# Tuning a minibinder against RimM

Our target is ribosome maturation factor RimM from Bacteroidales.

Target sequence: MTKDECYYLGRITKPFGFKGEMVLFLDVDSQEDYAGLDSVFVEMKNGLVPYFIKSMRFSGNKAIATFEDLTPDEAAALAGRDMYLPLDLLPKLTGNQFYFHEVKGFRVVDDQHGDIGVVESIIEYPAQPLFQIMNGGTEILIPVIDEVIKKVDREQKTIYISAPNGLIDLYMDGNNS

Starting binder sequence: RLDQVIILLEIALKTKNPKEAEALINIILYILFRRGPAYRRRRRSRRRGYPRRYDRSSSSRRQ

Backbone model:
């Protein structure tokens, strides 16, 4: 299992007590999605290694867990390590919600310009993410905002948008002043 | 290049929707400053953080 096949879940921060419990920081949107977490991949020197969770409970913003088949000293040695899960365990989004990585490769269709290309990536400028759309050798930058996004069709791998007037023309004319 | 920035600014000034205007300004900022990320690539930026997402009301997400 490689990191390319996984997503970041969080970090094992420090021991809790002396009986093998560890504090986990879960960098997640909703702790409820992970109430049944039973295993994690831990990043070790030479790759991701699976560890099985024997028990876990939430305590405020943190989780307290024990690991199967580890002594307290072995569990404590995991402190500071990052945790990952396979991408297929990521909670599914529906409707017009999507993970940024999910839409890489989707076609983008504007209500006035038609097919304007394919999502290469999402540029995460701190205040406002941008679709980076490639149309041949041309880069088209479209804001990721409610006013623009009309429909996400996962079956056809297509995002339907209504871009601000003039924006797409800026990139597609190539003949400006 | 400045030609694109000027056109983007004109579009932003004509837009009545403040969210669209703000988004166009962010494109301008990205165009002007995108060399910075390459310079700081060294941050040992571990592929960190839970996968980022778009939500229709993303501004409500916190803590």
């Amino acid at each position: 299992m490689t990191k390319d096949e996984c997503y970041y879940l969080g970090r094992i921060t420090k021991p809790f007590g002396f009986k093998g419990e560890m504090v986990l920081f879960l960098d997640v949107d909703s702790q409820e999605d992970y109430a049944g977490l039973d295993s994690v991949f831990v990043e070790m020197k030479n790759g991701l290694v699976p560890y099985f969770i024997k028990s876990m409970r939430f305590s405020g913003n943190k989780a307290i867990a024990t690991f199967e088949d580890l002594t307290p000293d072995e569990a404590a040695a995991l402190a500071g390590r990052d945790m990952y899960l396979p991408l297929d365990l990521l909670p599914k989004l529906t409707g017009n919600q999507f993970y940024f990585h999910e839409v890489k490769g989707f076609r983008v269709v504007d209500d006035q310009h038609g097919d304007i290309g394919v999502v290469e990536s999402i540029i995460e400028y701190p205040a406002q993410p941008l679709f980076q759309i490639m149309n041949g050798g041309t880069e088209i930058l479209i804001p990721v905002i409610d006013e623009v996004i009309k429909k996400v069709d996962r079956e056809q791998k297509t995002i339907y948008i209504s871009a601000p007037n003039g924006l797409i023309d800026l990139y597609m004319d190539g003949n400006n002043s | 290049r400045l030609d694109q920035v000027i056109i983007l600014l004109e579009i932003a000034l004509k837009t009545k929707n403040p969210k669209e205007a703000e988004a166009l300004i962010n494109i301008i900022l990205y165009i002007l400053f995108r060399r910075g990320p390459a310079y700081r690539r060294r941050r040992r930026s571990r592929r960190r953080g839970y996968p980022r997402r778009y939500d229709r009301s993303s501004s409500s997400r916190r803590q």

Every structure and outcome here is computed by a predictive model, and none has been confirmed by experiment.

## Trial 1: N17Q, E20Q, R52E

We begin with N17Q, E20Q and R52E, which give a design predicted to bind far worse than the starting binder, our first reference. The binder's loop residue R52 forms a salt bridge with the target's E124. Glutamate keeps the backbone hydrogen bond to target F100 but sets acid against acid, a likely cause. Binder Q20 also loses touch with target E147.

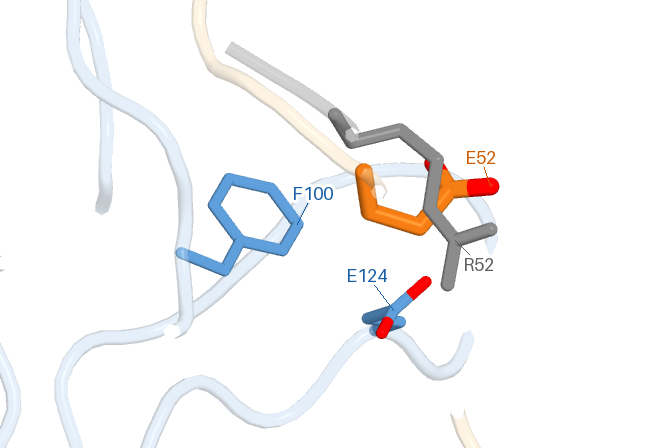
R52E beside target F100 and E124, with the old side chain gray, the new one orange and target residues blue. In every panel, a dashed line is a polar contact in that particular model; the text counts only contacts that most of the models share.

## Trial 2: A23N, D55H

With A23N and D55H, we expect a much weaker binder. A23, in the binder's second helix, sits against target P143 and I145. Asparagine gains a hydrogen bond to target Q128 but loses I145, so a larger, polar group may fit this hydrophobic spot poorly. Binder H55 still meets target Q97, though it could share the blame.

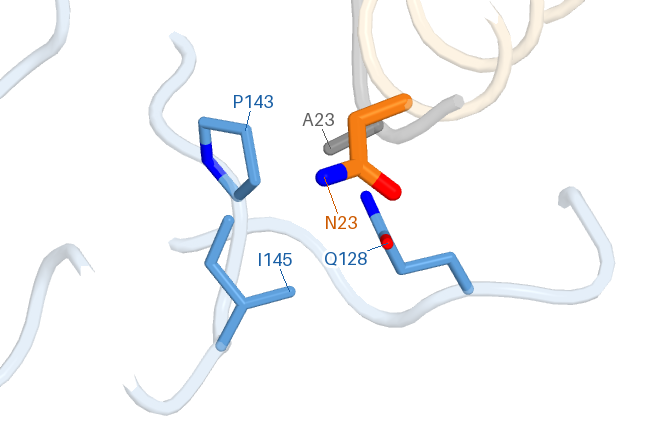
A23N with target Q128, P143 and I145.

## Trial 3: I27A, R61E

Next come I27A and R61E, and the design is predicted to bind worse. Binder I27 reaches from the second helix to target L130, L141, P143 and L167; alanine reaches only L130. Binder position 61 has no lasting contact either way, which points to lost hydrophobic packing as the cause.

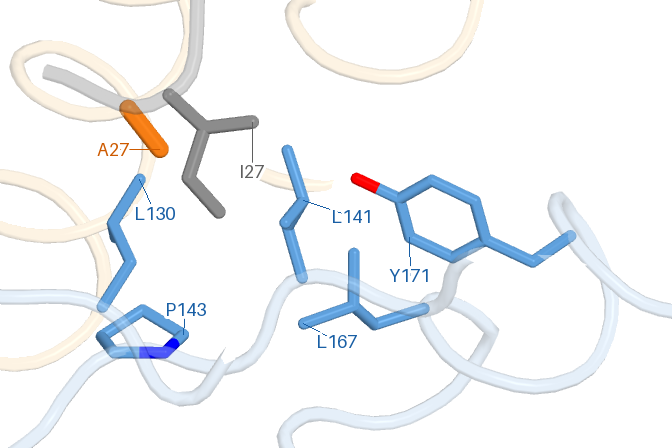
I27A with target L130, L141, P143 and L167.

## Trial 4: D3L, R46M

D3L and R46M leave predicted binding about the same. Leucine in the binder's first helix rests on target N176, which aspartate only grazed, while binder position 46 stays out of the interface. A little extra contact at the target's tail apparently adds little.

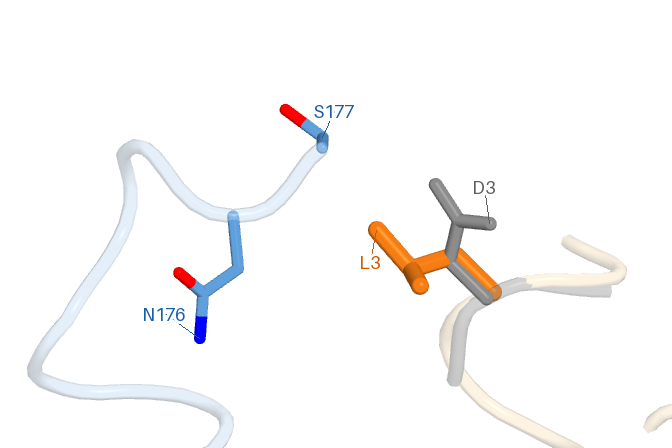
D3L near target N176 and S177.

## Trial 5: N17G, R61Q

The design with N17G and R61Q is expected to bind about as well as the reference. Glycine removes a glancing contact with target E147, and binder position 61 again finds no regular partner. Neither loop side chain seems to contribute much.

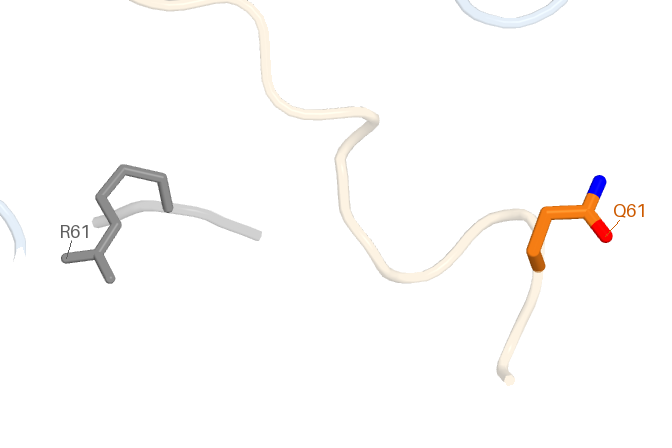
R61Q, with the old binder laid onto the new pose and no target residue near enough to draw.

## Trial 6: R48P, G49H

Now take R48P and G49H: this design is expected to be a stronger binder. The binder's R48 pairs with target D82 but also lies near the positive target R11. Proline gives up both interactions and stays against target Y8, while binder H49, like glycine, only brushes the surface. Less repulsion or a stiffer loop could explain the gain, but we cannot separate the replacements. Both enter the new reference.

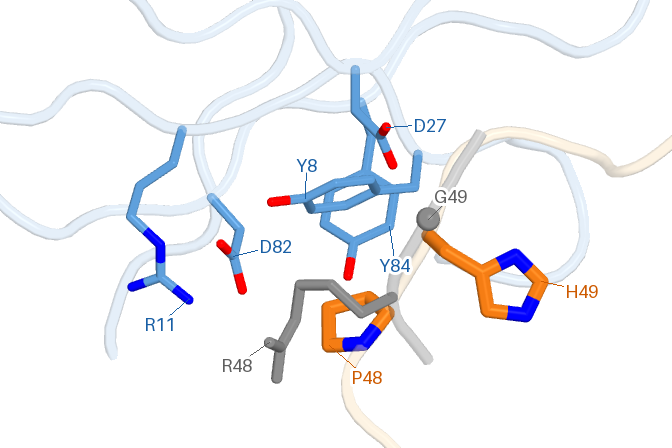
R48P and G49H with target Y8, R11, D27 and D82.

## Trial 7: Q4M, I7K, R61F

Predicted binding hardly moves with Q4M, I7K and R61F. In the binder's first helix, methionine adds target Y171 to its contact with L170. Lysine still meets L170, perhaps through its hydrocarbon stem, and binder F61 finds no partner. This edge looks tolerant.

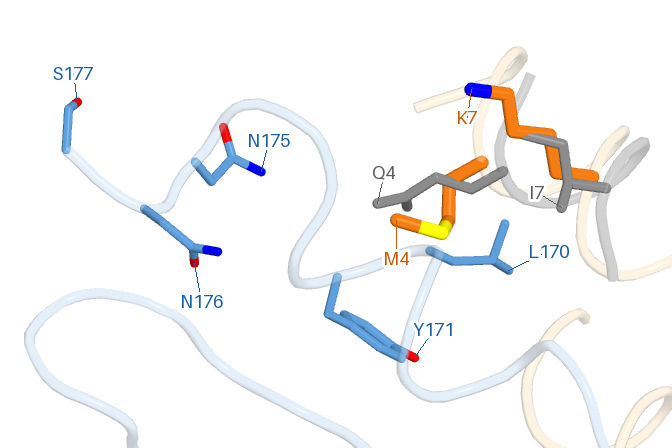
Q4M and I7K near target L170 and Y171.

## Trial 8: Y39I, P51I, D55G

Combining Y39I, P51I and D55G is expected to make a weaker binder. Position 39, in the binder's third helix, loses target Y125. Binder I51 keeps proline's neighbors, and G55 makes a backbone hydrogen bond to target Q97. The cost may come from the lost aromatic contact, or from a loop loosened by removing proline and adding glycine.

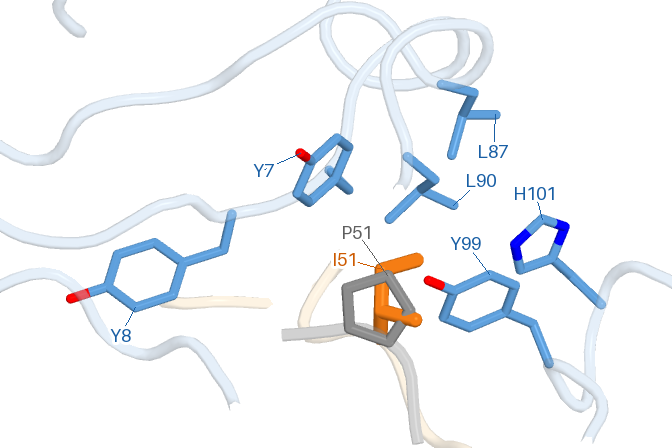
P51I among target Y7, L90, Y99 and H101.

## Trial 9: Q4M, K19A, R52F

What about Q4M, K19A and R52F? The design is predicted to bind far worse. Binder M4 repeats its earlier contacts, and A19 still touches target E147. Phenylalanine lies against target F100 and E124 but cannot pair with the acid, so suspicion falls again on the missing salt bridge.

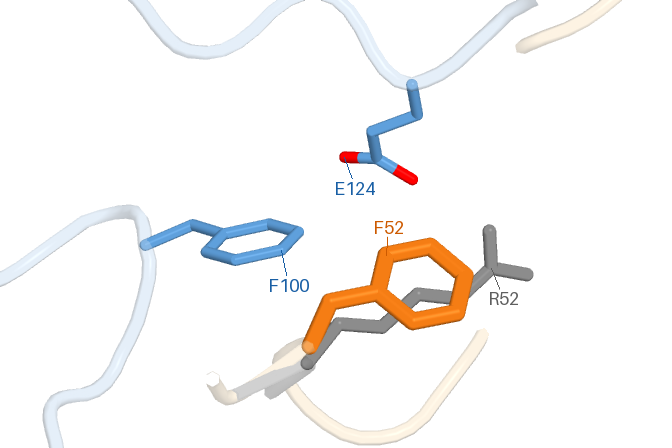
R52F beside target F100 and E124.

## Trial 10: E20W, Y50L

E20W with Y50L is expected to give a much weaker binder. In the binder's loop, Y50 spreads across target Y7, D27, V28, D29 and L90, and hydrogen bonds to target Y34 and D27. Leucine retains only Y7. That loss seems the likelier cause, since binder W20 keeps glutamate's partners.

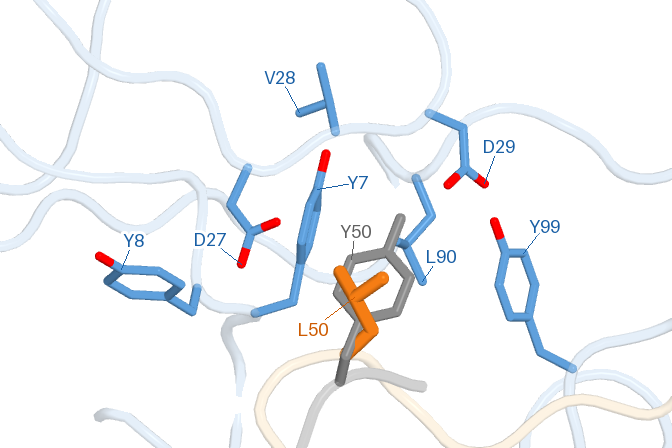
Y50L with target Y7, D27, V28, D29 and L90.

## Trial 11: I11M, R47Y, D55H

After I11M, R47Y and D55H, the prediction is worse binding. Binder M11 adds target L167, Y47 removes a positive charge near target R11, and H55 retains target Q97. Some contacts with target E147 and N96 fade elsewhere, but nothing clearly explains the decline.

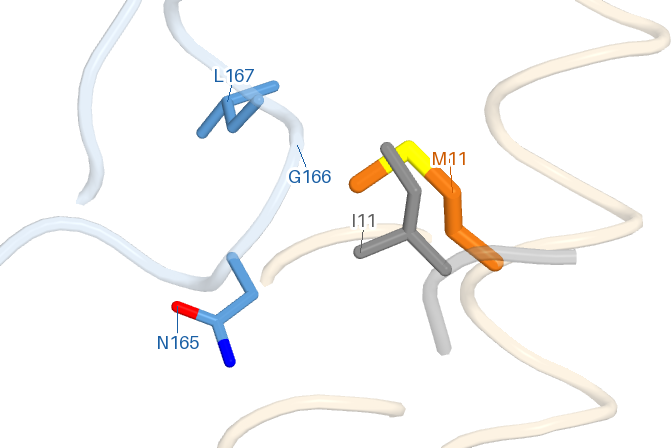
I11M with target N165, G166 and L167.

## Trial 12: R34A, P51L, Y54L

With R34A, P51L and Y54L, the design is predicted to bind far worse. Binder Y54 nestles among target F98, V144, I145 and I149, hydrogen bonding to F98 and D146. Leucine merely touches F98. Binder A34 loses the salt bridge to target E139, L51 loses target H101, and the whole binder shifts. Losing the aromatic anchor plausibly matters, although it is not tested alone.

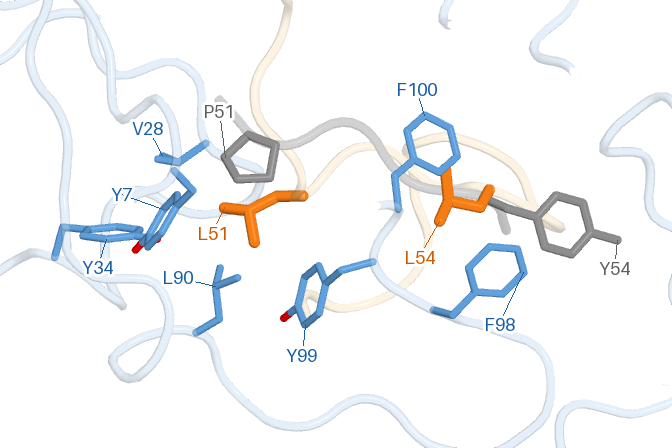
Y54L and P51L with target Y7, L90, F98 and Y99.

## Trial 13: Y39L, P48V, R52I

We expect a weaker binder from Y39L, P48V and R52I. Binder I52 keeps the backbone bond to target F100 but loses E124 entirely. Binder L39 lets go of target Y125, while V48 stays on target Y8. Either loss could contribute.

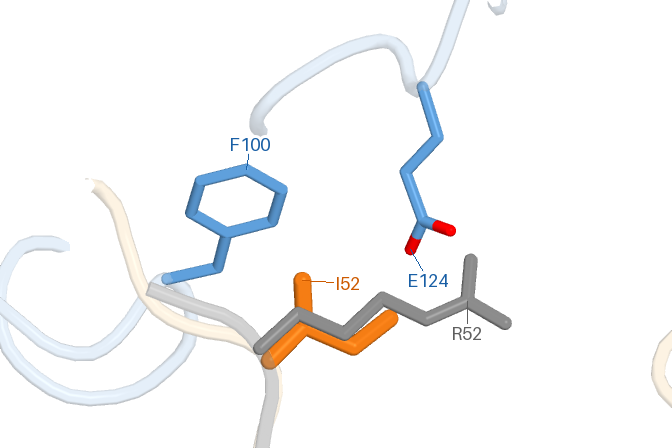
R52I beside target F100 and E124.

## Trial 14: R53A, D55I

R53A and D55I make no real difference to predicted binding. Alanine gives up a salt bridge to target D29 and a hydrogen bond to target Q97. Meanwhile, binder I55 takes over the contact with target L93, and binder R56 pairs with target D146. Either these compensate, or the original bridge matters little.

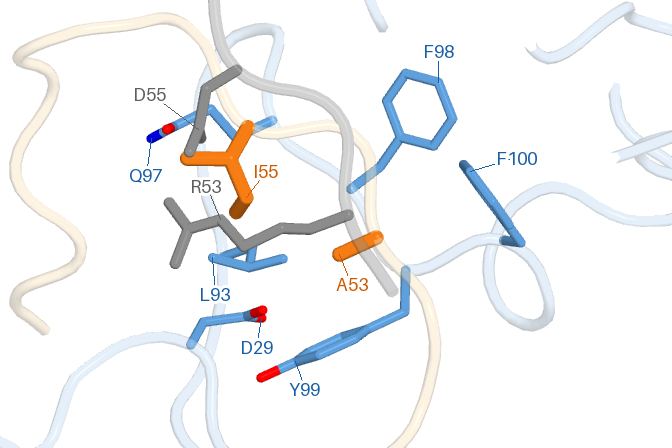
R53A and D55I with target D29, L93, Q97 and Y99.

## Trial 15: I27L, Y50R, R56P

With I27L, Y50R and R56P, the design is predicted to bind better. Binder R50 trades some of tyrosine's packing for salt bridges to target D27 and D29 and a hydrogen bond to the V28 backbone, a plausible match for this acidic loop. Binder P56 settles against target N96 and Q97, while L27 keeps target L130 and L141 but loses P143 and L167. Credit belongs to the set, and all three join the reference.

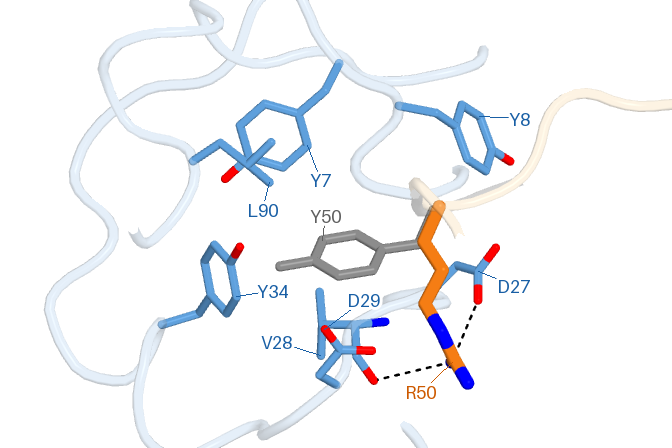
Y50R with target D27, V28, D29 and Y34.

## Trial 16: I11R, P48L, R52K

I11R, P48L and R52K yield what is expected to be a far weaker binder. Lysine preserves the positive charge yet makes no salt bridge to target E124, suggesting that arginine's reach and shape matter. The others may hurt too: binder position 11 brings a charge beside target G166, and binder L48 only skims target Y8.

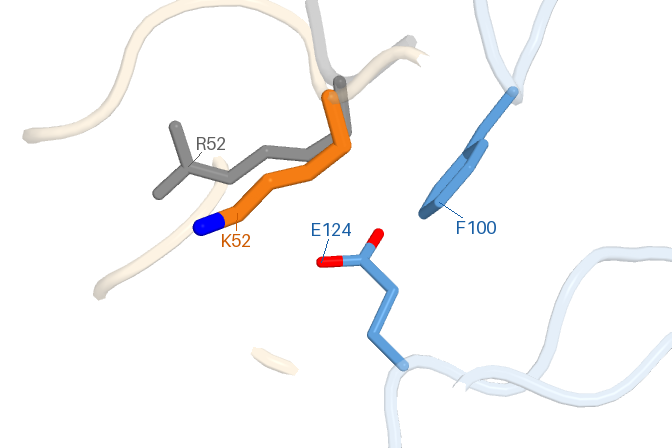
R52K beside target F100 and E124.

## Trial 17: E20T, Y30F, Y54W

For E20T, Y30F and Y54W, predicted binding is level with the reference. Binder F30 keeps target I123, Y125, L130 and L141, so the hydroxyl seems dispensable. Binder W54 loses the hydrogen bond to target D146 but holds the hydrophobic contacts, and T20 exchanges target E147 for I145.

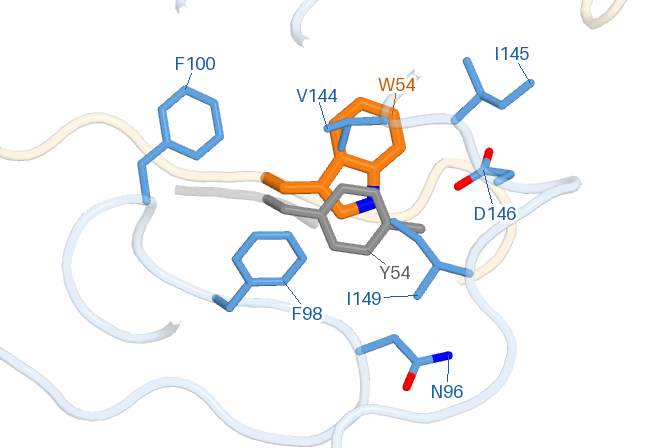
Y54W among target F98, V144, I145, D146 and I149.

## Trial 18: Y54W, R61F

Pairing Y54W with R61F also leaves expected binding essentially unchanged. Binder position 61 remains unengaged, so we get a cleaner look at tryptophan. It keeps the backbone bond to target F98 and contacts target V144, I145 and I149, suggesting that either large ring serves.

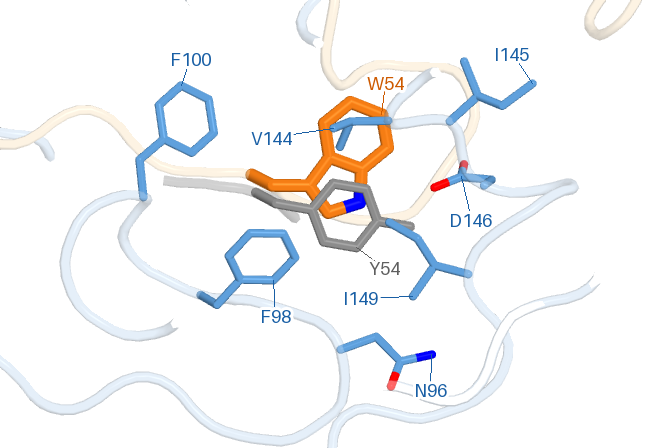
Y54W with target N96, F98, V144, I145 and I149.

## What RimM wants from a binder

Our best design comes from trial 15. It carries I27L, R48P, G49H, Y50R and R56P, and is predicted to bind better than the start.

Final sequence: RLDQVIILLEIALKTKNPKEAEALINLILYILFRRGPAYRRRRRSRRPHRPRRYDPSSSSRRQ

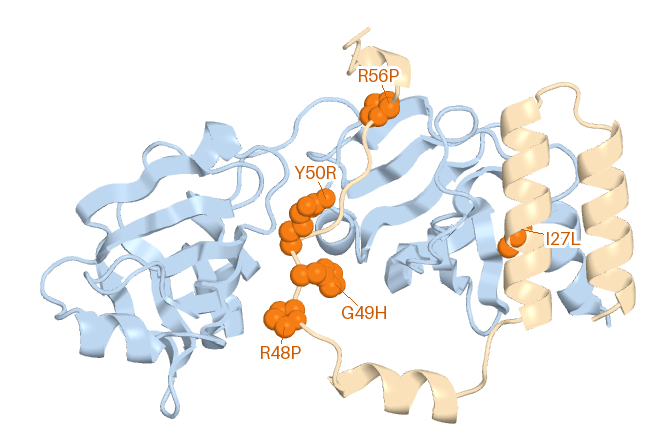
The final complex, with the target pale blue, the binder pale orange and side chains that differ from the start as orange spheres.

Because replacements come in groups, our lessons are inferences. In the binder's long loop, the predictions favor arginine at 52, facing target E124; every design with a substitute, even lysine, fares worse. They favor tyrosine or tryptophan at 54, and arginine at 50 against target D27 and D29, alongside prolines at 48, 51 and 56.

On the binder's second helix, they favor small alanine at 23, leucine or isoleucine at 27 and an aromatic ring at 30, covering the target's hydrophobic surface around L130, L141 and P143. Binder positions 3, 17, 46 and 61 seem freer to vary.

The changes to avoid, by these predictions, are breaking the salt bridge to target E124, putting leucine at binder position 50 or 54, trimming 27 to alanine, and placing polar asparagine at 23.